# Substitutions in a minibinder against a Bacillaceae transcriptional regulator

The target was a transcriptional regulator from Bacillaceae, possibly a single domain of it.

Target sequence: MELNLVELPDHEKKIYEQIKKLSNPEKQMLWYLIKKTNIEGIALNPKIEKEMISLIKQEFIVINEIYKGEGFSFFILQKAPYLLRQLKKLGN

Starting binder, 86 residues: NPNARILTREERERIEELKREIRENIALAKRYIEEGDAENLSKAERAILIGLTAYFQVLGQDNPGDEELEDEVVEILNEVERYFAQ

Here is the predicted structure of the unmutated complex.
Amino acid sequence: MELNLVELPDHEKKIYEQIKKLSNPEKQMLWYLIKKTNIEGIALNPKIEKEMISLIKQEFIVINEIYKGEGFSFFILQKAPYLLRQLKKLGN
Amino acid sequence: NPNARILTREERERIEELKREIRENIALAKRYIEEGDAENLSKAERAILIGLTAYFQVLGQDNPGDEELEDEVVEILNEVERYFAQ
Repeated sequence: MELNLVELPDHEKKIYEQIKKLSNPEKQMLWYLIKKTNIEGIALNPKIEKEMISLIKQEFIVINEIYKGEGFSFFILQKAPYLLRQLKKLGN
Repeated sequence: NPNARILTREERERIEELKREIRENIALAKRYIEEGDAENLSKAERAILIGLTAYFQVLGQDNPGDEELEDEVVEILNEVERYFAQ
């Protein structure tokens, strides 16, 4: 995945570089969640996978504590909103 | 690990407290599944995830996590989802 289309803030470029270092299963999980993210930057998933634990540890996803429904709710790339926006455009 | 941060005494004590709390909520979740207590099961599930997040925040990104604890968390959270899927 390439982000040559839009310049990002420097902080978000660093986050993108960190994402590129993820294992392939971790990248696939993060990409899957990004594609499901709503306008508020929130994604729902029915299960917790081991890859998601790694994404939580690295703060690429963060539990949404307000959500009380079925499954799990996460804020996705909360520290990189412009990166998230661009990645969602590429996936659509 | 070569890039691991040296944890202070206070950080080590907080980590052990957080691990203990996570494991206590895992045990509670197992009990609530046996009892069919869906409301408290949901609360225990959320407490496990919140506790795990706090644990990672104290541990830091460069220090390796406790793989046994992480596996226990994945196992119980998916057990809870199987419970609700019925």

The site combined a helical face (Lys50, Ile53, Ile56, Lys57, Gln58), strand residues Ile63 and Phe72, and loops bearing Ile48 and Gly71. The binder met it with helix 2, helix 3 and the loop between them. All structures and binding changes here were computed, and none was checked by experiment. Each variant was made from, and compared with, the working design, the best binder up to that point.

## V74N/E81L

With V74N/E81L, the upshot was weaker predicted binding. Binder Val74 had rested on target Ile53, whereas the polar asparagine found no lasting partner. Binder position 81 left target Gly71 and Phe72 for Lys50 and Ile53 as the pose shifted. Binder Phe56 also lost target Ile53 and Ile56, and new contacts with target Ile48 apparently did not compensate. The starting design stayed.

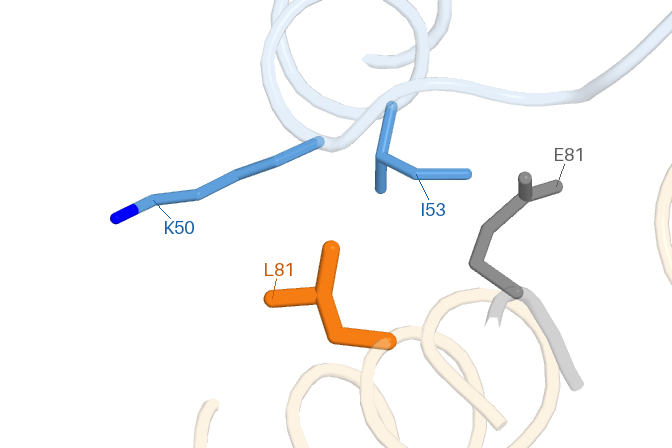
E81L near target Lys50 and Ile53, with the old binder overlaid on the new pose, the old side chain gray, the new one orange and target residues blue. These views use one predicted model apiece and draw its polar contacts as dashes; a bond that most other predictions lack is treated as absent in the text.

## L49F/L77A

The L49F/L77A variant's predicted engagement with the target faded sharply. Binder Leu49 had lain against target Ile63 and Phe72, and binder Leu77 against Ile48 and Phe72. The variant could not be placed reliably and was dropped. Alanine may have left that greasy patch uncovered, though the substitutions could not be separated.

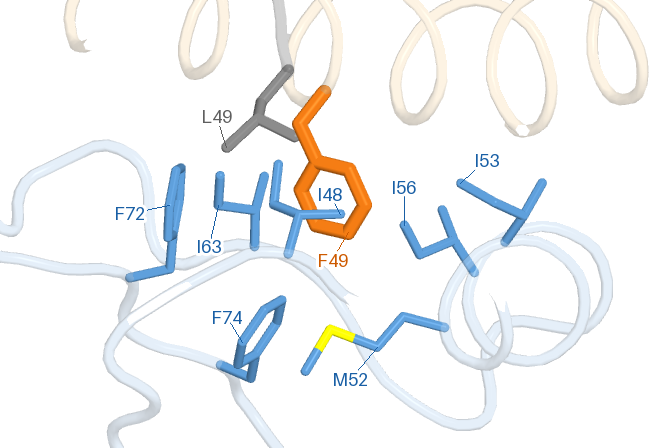
L49F among target Ile48, Ile56, Ile63 and Phe72.

## R46Y/F56H

What R46Y/F56H did to predicted binding was improve it. In helix 2, binder Arg46 had only grazed target Lys68, while tyrosine lay against target Glu65. Binder His56 kept target Lys57 but gave up phenylalanine's contacts with Ile53 and Ile56, and binder Asn78 gained target Lys47. Shedding a positive charge near a lysine may have helped, but neither substitution could be credited alone. This became the working design.

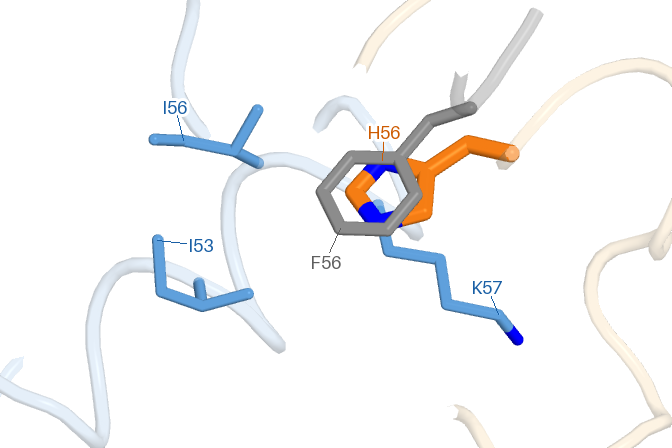
F56H beside target Ile53, Ile56 and Lys57.

## L59N/L77D

The predicted effect of L59N/L77D on binding was strongly negative. Binder Leu59 had leaned on target Lys57, and binder Leu77 on Ile48 and Phe72. No trustworthy pose emerged, and the pair was discarded. A carboxylate against those hydrophobic side chains would be costly, although asparagine may have contributed too.

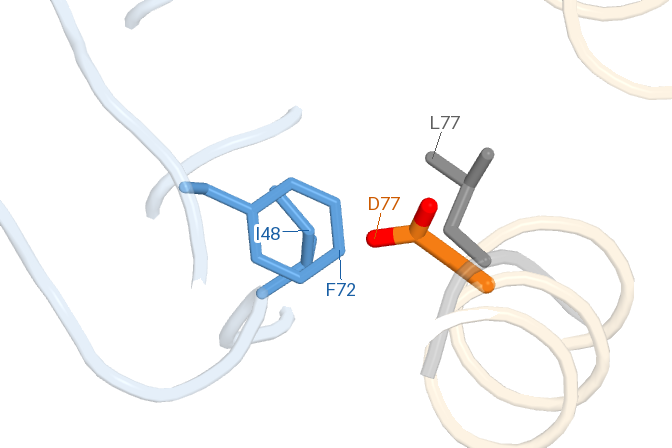
L77D with target Ile48 and Phe72, the variant overlaid on the earlier pose.

## N78I/E81F

Predicted binding after N78I/E81F was far worse than the working design's. In helix 3, binder Asn78 had hydrogen-bonded to the backbone of target Ile48, and binder Glu81 to that of Gly71. Neither new side chain could make such a bond, which plausibly explained why the placement became uncertain. Both were rejected.

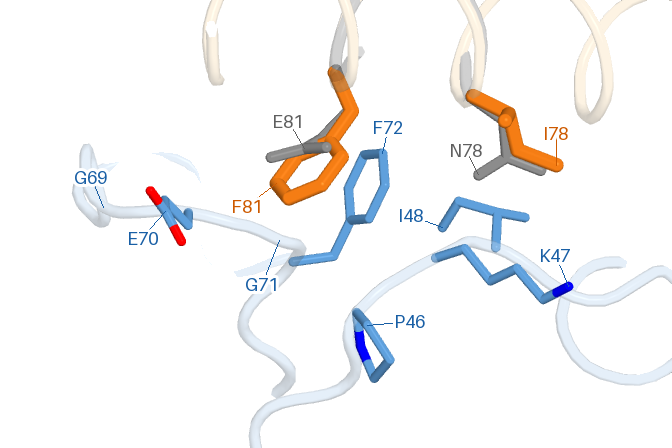
N78I/E81F near target Lys47, Ile48, Gly71 and Phe72, the variant overlaid on the earlier pose.

## Q61L/L77V

Once Q61L/L77V was introduced, the modelled interaction weakened greatly. Binder loop residue 61 traded a backbone hydrogen bond to target Lys57 for packing against Lys57 and Gln58. Binder Val77 still reached target Ile48 and Phe72, but neighboring Asn78 lost its packing against Ile48. Such modest changes did not readily explain so large a drop, and the pair was set aside.

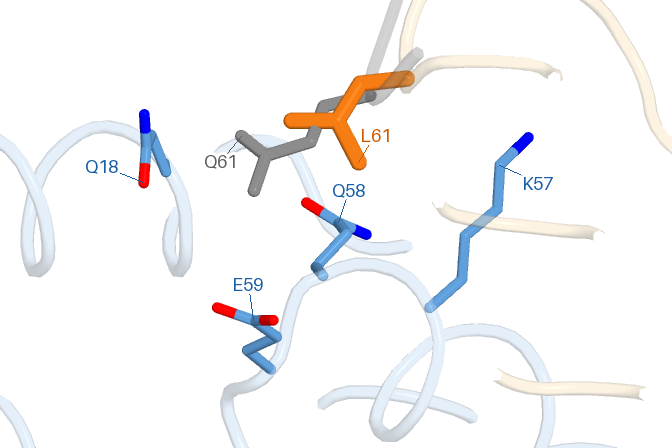
Q61L beside target Gln18, Lys57 and Gln58.

## L49F/E67R

For L49F/E67R, the verdict was poorer predicted binding. Binder Phe49 kept target Ile63 and added Phe72, while Arg67 in helix 3 lost glutamate's faint contact with target Lys50. Reversing a charge near that lysine may have outweighed the added packing, but neither was tested alone. The working design stood.

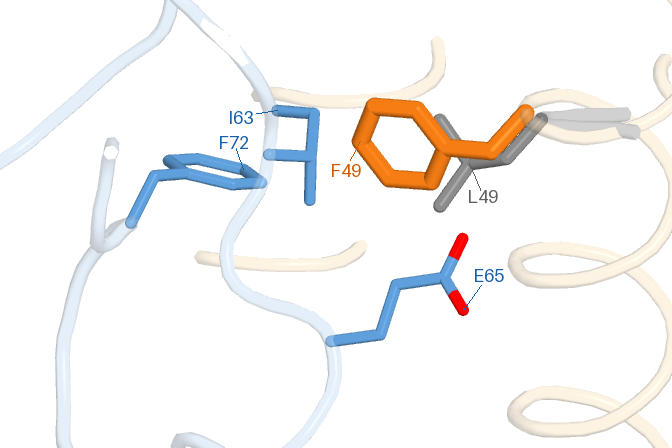
L49F with target Ile63, Glu65 and Phe72.

## G60K/E70D

With G60K/E70D, engagement with the target was predicted to fade. Binder Gly60 had made a backbone hydrogen bond to target Lys57. In a different pose, lysine formed a salt bridge with target Glu59 but sat near the like-charged Lys79. Binder Asp70, shorter than glutamate, no longer held target Lys50 and Ile53. Neither was kept.

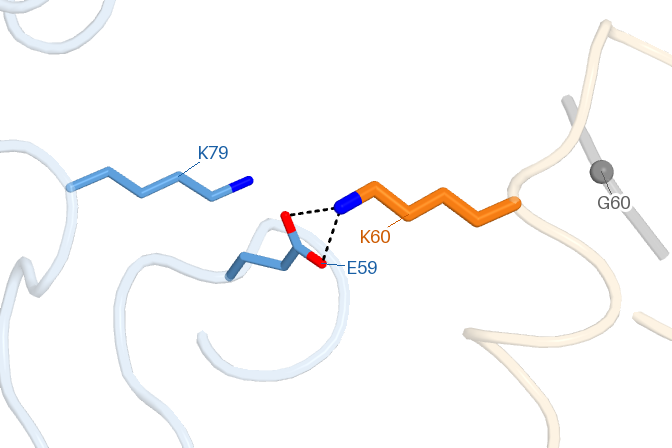
G60K with target Glu59 and Lys79, the old binder overlaid on the new pose.

## L49F/E70R

What L49F/E70R did to predicted binding was reduce it severely. Binder Leu49 had touched target Ile63, and binder Glu70 had lain along Lys50 and Ile53. The complex could no longer be modelled convincingly, and the variant was dropped. Since Phe49 had docked alongside Arg67, suspicion fell on Arg70, a positive charge placed by target Lys50.

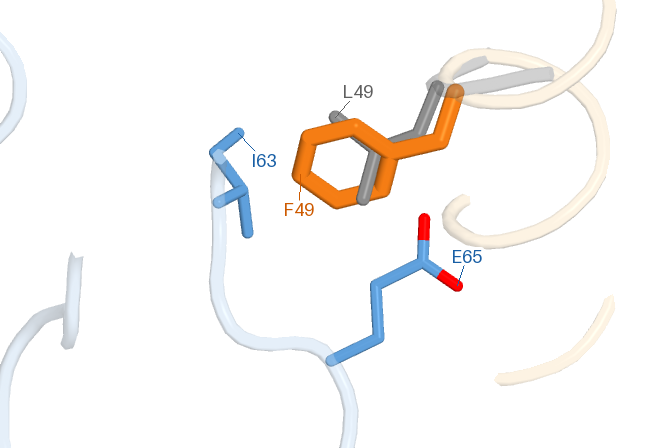
L49F near target Ile63 and Glu65, the variant overlaid on the earlier pose.

## H56N/L59E

The computed effect of H56N/L59E on binding was heavily negative. Binder His56 and Leu59 had both pressed against target Lys57, and their replacements gave no dependable pose. Glutamate might have paired with the lysine, but covering its hydrocarbon stem perhaps mattered more. The pair was discarded.

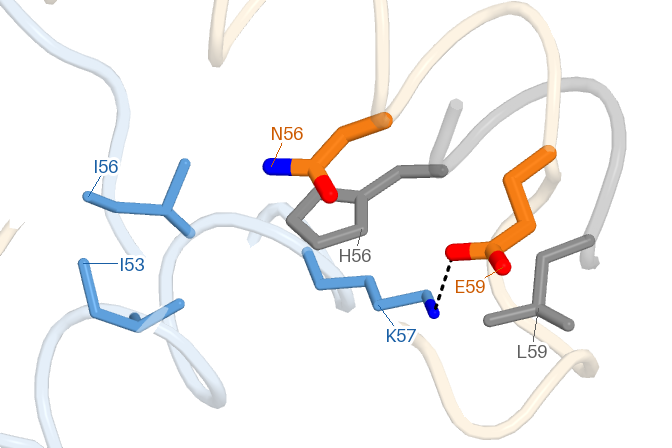
H56N/L59E near target Ile53, Ile56 and Lys57.

## Q61L

Predicted binding after Q61L alone was better than the working design's. As before, binder residue 61 gave up its backbone hydrogen bond to target Lys57 and nestled against Lys57 and Gln58, whose methylene groups probably suited leucine. This implicated L77V in the earlier loss with Q61L/L77V. Leu61 joined the working design.

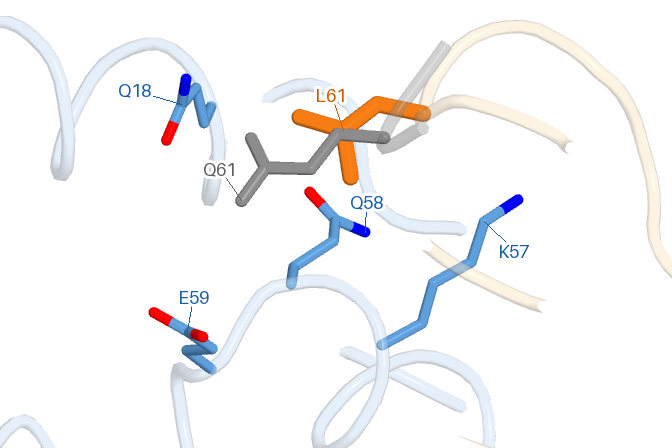
Q61L against target Lys57 and Gln58, with Gln18 and Glu59 also drawn.

## E70D/D71E

Once E70D/D71E was introduced, the predicted interaction weakened markedly. Binder Glu70 had contacted target Lys50 and Ile53, and binder Asp71 had formed a salt bridge with Lys50. The pose changed, and neither replacement kept a steady partner. Charge was conserved, so side-chain reach seemed to matter. The exchange was rejected.

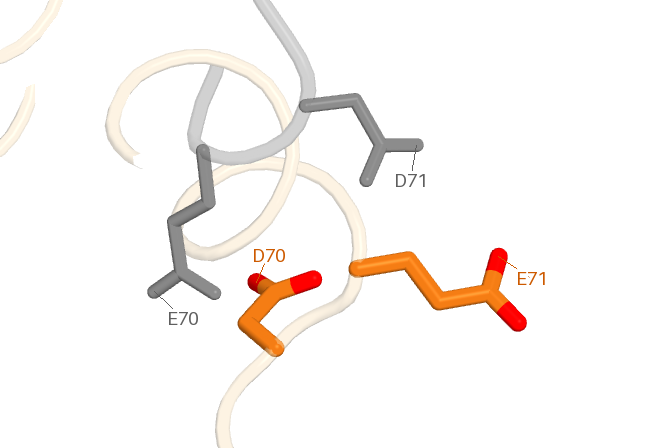
E70D/D71E with the old binder overlaid on the new pose and no target residue close enough to draw.

## L77I

With L77I, the bottom line was much weaker predicted binding. Binder Leu77 had rested on target Ile48, yet its isomer gave no credible pose. Alongside the losses in the alanine, aspartate and valine variants, this suggested that leucine's particular shape mattered, and perhaps its stronger preference for helices. Leucine stayed.

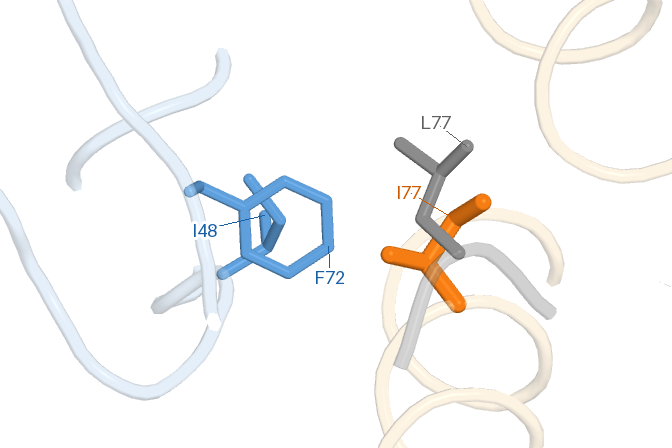
L77I beside target Ile48 and Phe72.

## L49D/E81D

The L49D/E81D variant's modelled engagement with the target fell steeply. Binder Asp49 lost target Ile63 and sat close to Glu65, another acid. Binder Asp81 preserved the hydrogen bond to target Gly71 and the packing with Gly71 and Phe72, while binder Ala85 gained target Glu70. Position 49 therefore looked the likelier cause. Neither substitution was kept.

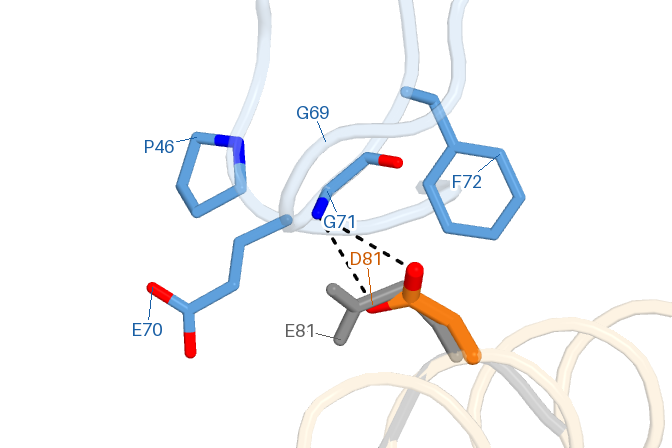
E81D near target Pro46, Gly71 and Phe72.

## Y46D/G60E

What Y46D/G60E did to computed binding was cut it drastically. Binder Tyr46 had no persistent contact in the working design, while binder Gly60 bonded through its backbone to target Lys57. The variant's position was unresolved, and it was dropped. As with Lys60, a side chain may have disturbed a loop conformation that favored glycine, though Asp46 could share the blame.

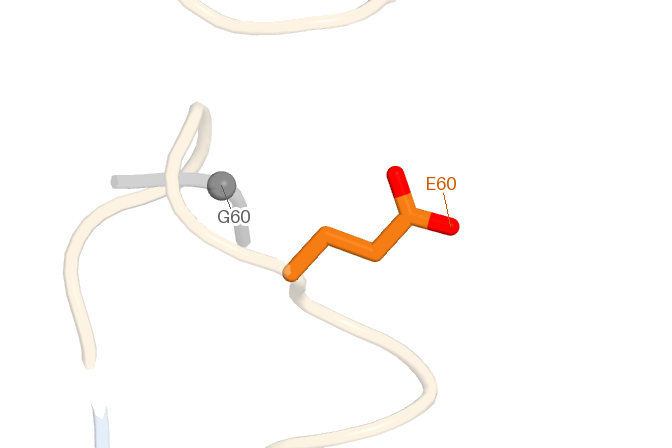
G60E, with no target residue close enough to draw.

## L59Y/N78F

The effect of L59Y/N78F on binding was predicted to be strongly negative. Binder Leu59 had only brushed target Lys57, but binder Asn78 had touched Lys47 and Ile48 and bonded to the Ile48 backbone. Docking became unreliable, as it had with Ile78, again consistent with a need for that hydrogen bond. The pair was set aside.

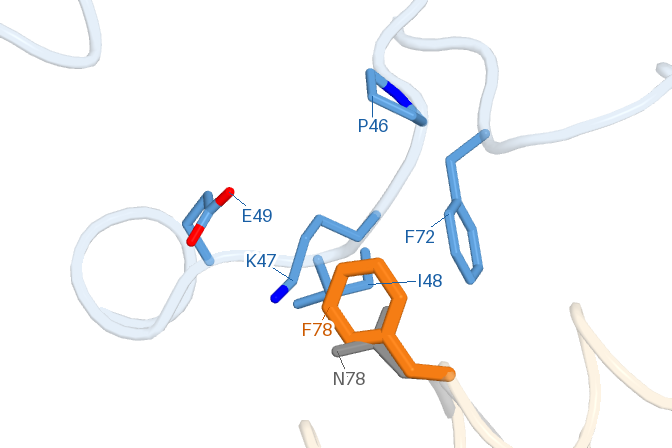
N78F near target Lys47, Ile48 and Phe72, the variant overlaid on the earlier pose.

## L59W/E70Q

Modelled binding after L59W/E70Q fell far below the working design's. Tryptophan added bulk where binder Leu59 had skimmed target Lys57, and glutamine removed the charge of binder Glu70 beside target Lys50 and Ile53. Either could have been why no clear pose emerged. Both were rejected.

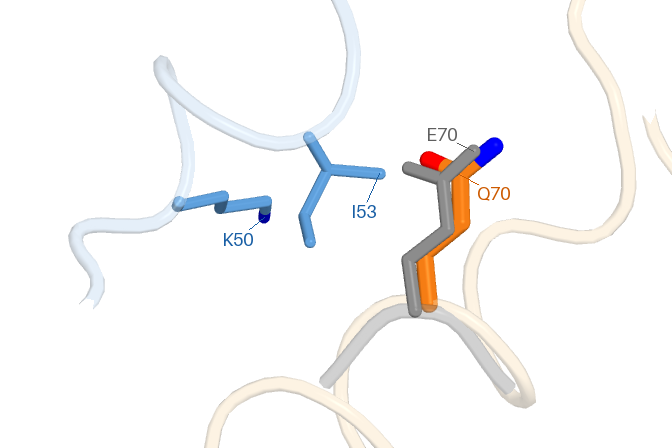
E70Q with target Lys50 and Ile53.

## L49N/E70W

Once L49N/E70W was introduced, the computed interaction weakened drastically. Asparagine made binder position 49 polar where it had faced target Ile63, and tryptophan replaced the binder's acid beside target Lys50 with a large ring. Both looked ill matched, though the uncertain placement could not distinguish them. The working design was unchanged.

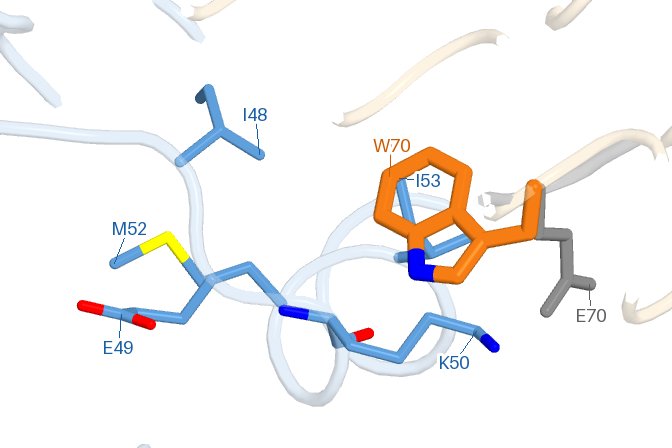
E70W near target Ile48, Lys50 and Ile53, the variant overlaid on the earlier pose.

## L49W/E67A

For L49W/E67A, the upshot was stronger predicted binding. Where binder Leu49 had reached only target Ile63, tryptophan spanned Ile48, Ile56, Ile63 and Phe72. Binder Ala67 lost only a glancing contact with target Lys50. The indole probably filled the hydrophobic patch more fully than leucine or phenylalanine had, although it was never tested without E67A. Both were carried forward.

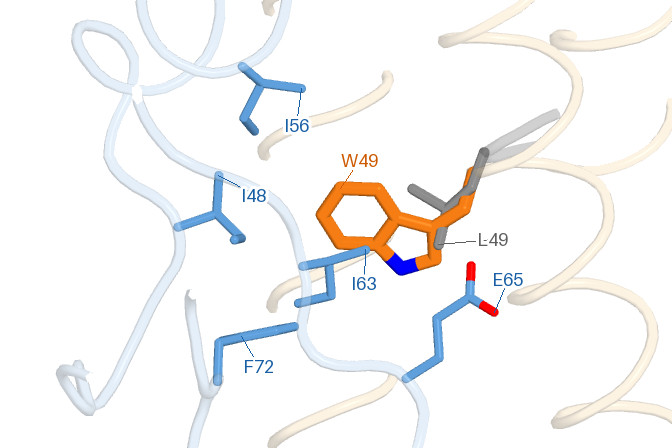
L49W among target Ile48, Ile56, Ile63, Glu65 and Phe72.

## What the target wanted from a binder

The best design carried R46Y/L49W/F56H/Q61L/E67A. It was predicted to bind far better than the start, with a confidently modelled interface.

Final sequence: NPNARILTREERERIEELKREIRENIALAKRYIEEGDAENLSKAEYAIWIGLTAYHQVLGLDNPGDAELEDEVVEILNEVERYFAQ

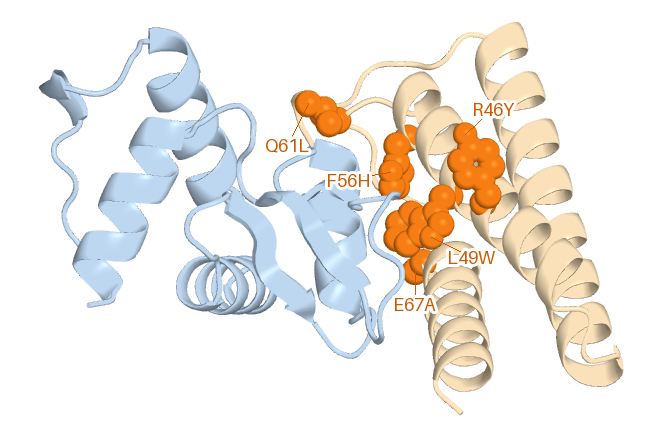
The final complex, with the target pale blue, the binder pale orange and side chains that differ from the start as orange spheres.

The predictions favored hydrophobic cover for target Ile48, Ile53, Ile56, Ile63 and Phe72: tryptophan at binder position 49, valine at 74 and specifically leucine at 77. Around target Lys57 and Gln58, they favored binder His56 and Leu61, with Gly60 and Asn63 making backbone hydrogen bonds to Lys57. Binder Tyr46 lay against target Glu65, though its own contribution was unclear.

They also favored keeping binder Asn78 and Glu81 to bond with the backbone of target Ile48 and Gly71, and the acids Glu70 and Asp71 near target Lys50 and Ile53.

On the binder, the predictions argued against small polar or acidic residues at 49, hydrophobic ones at 78 and 81, positive charge near target Lys50, and replacing Leu59, Gly60, Glu70 or Leu77. Apart from Leu77, these cautions rested on paired substitutions and were correspondingly less certain.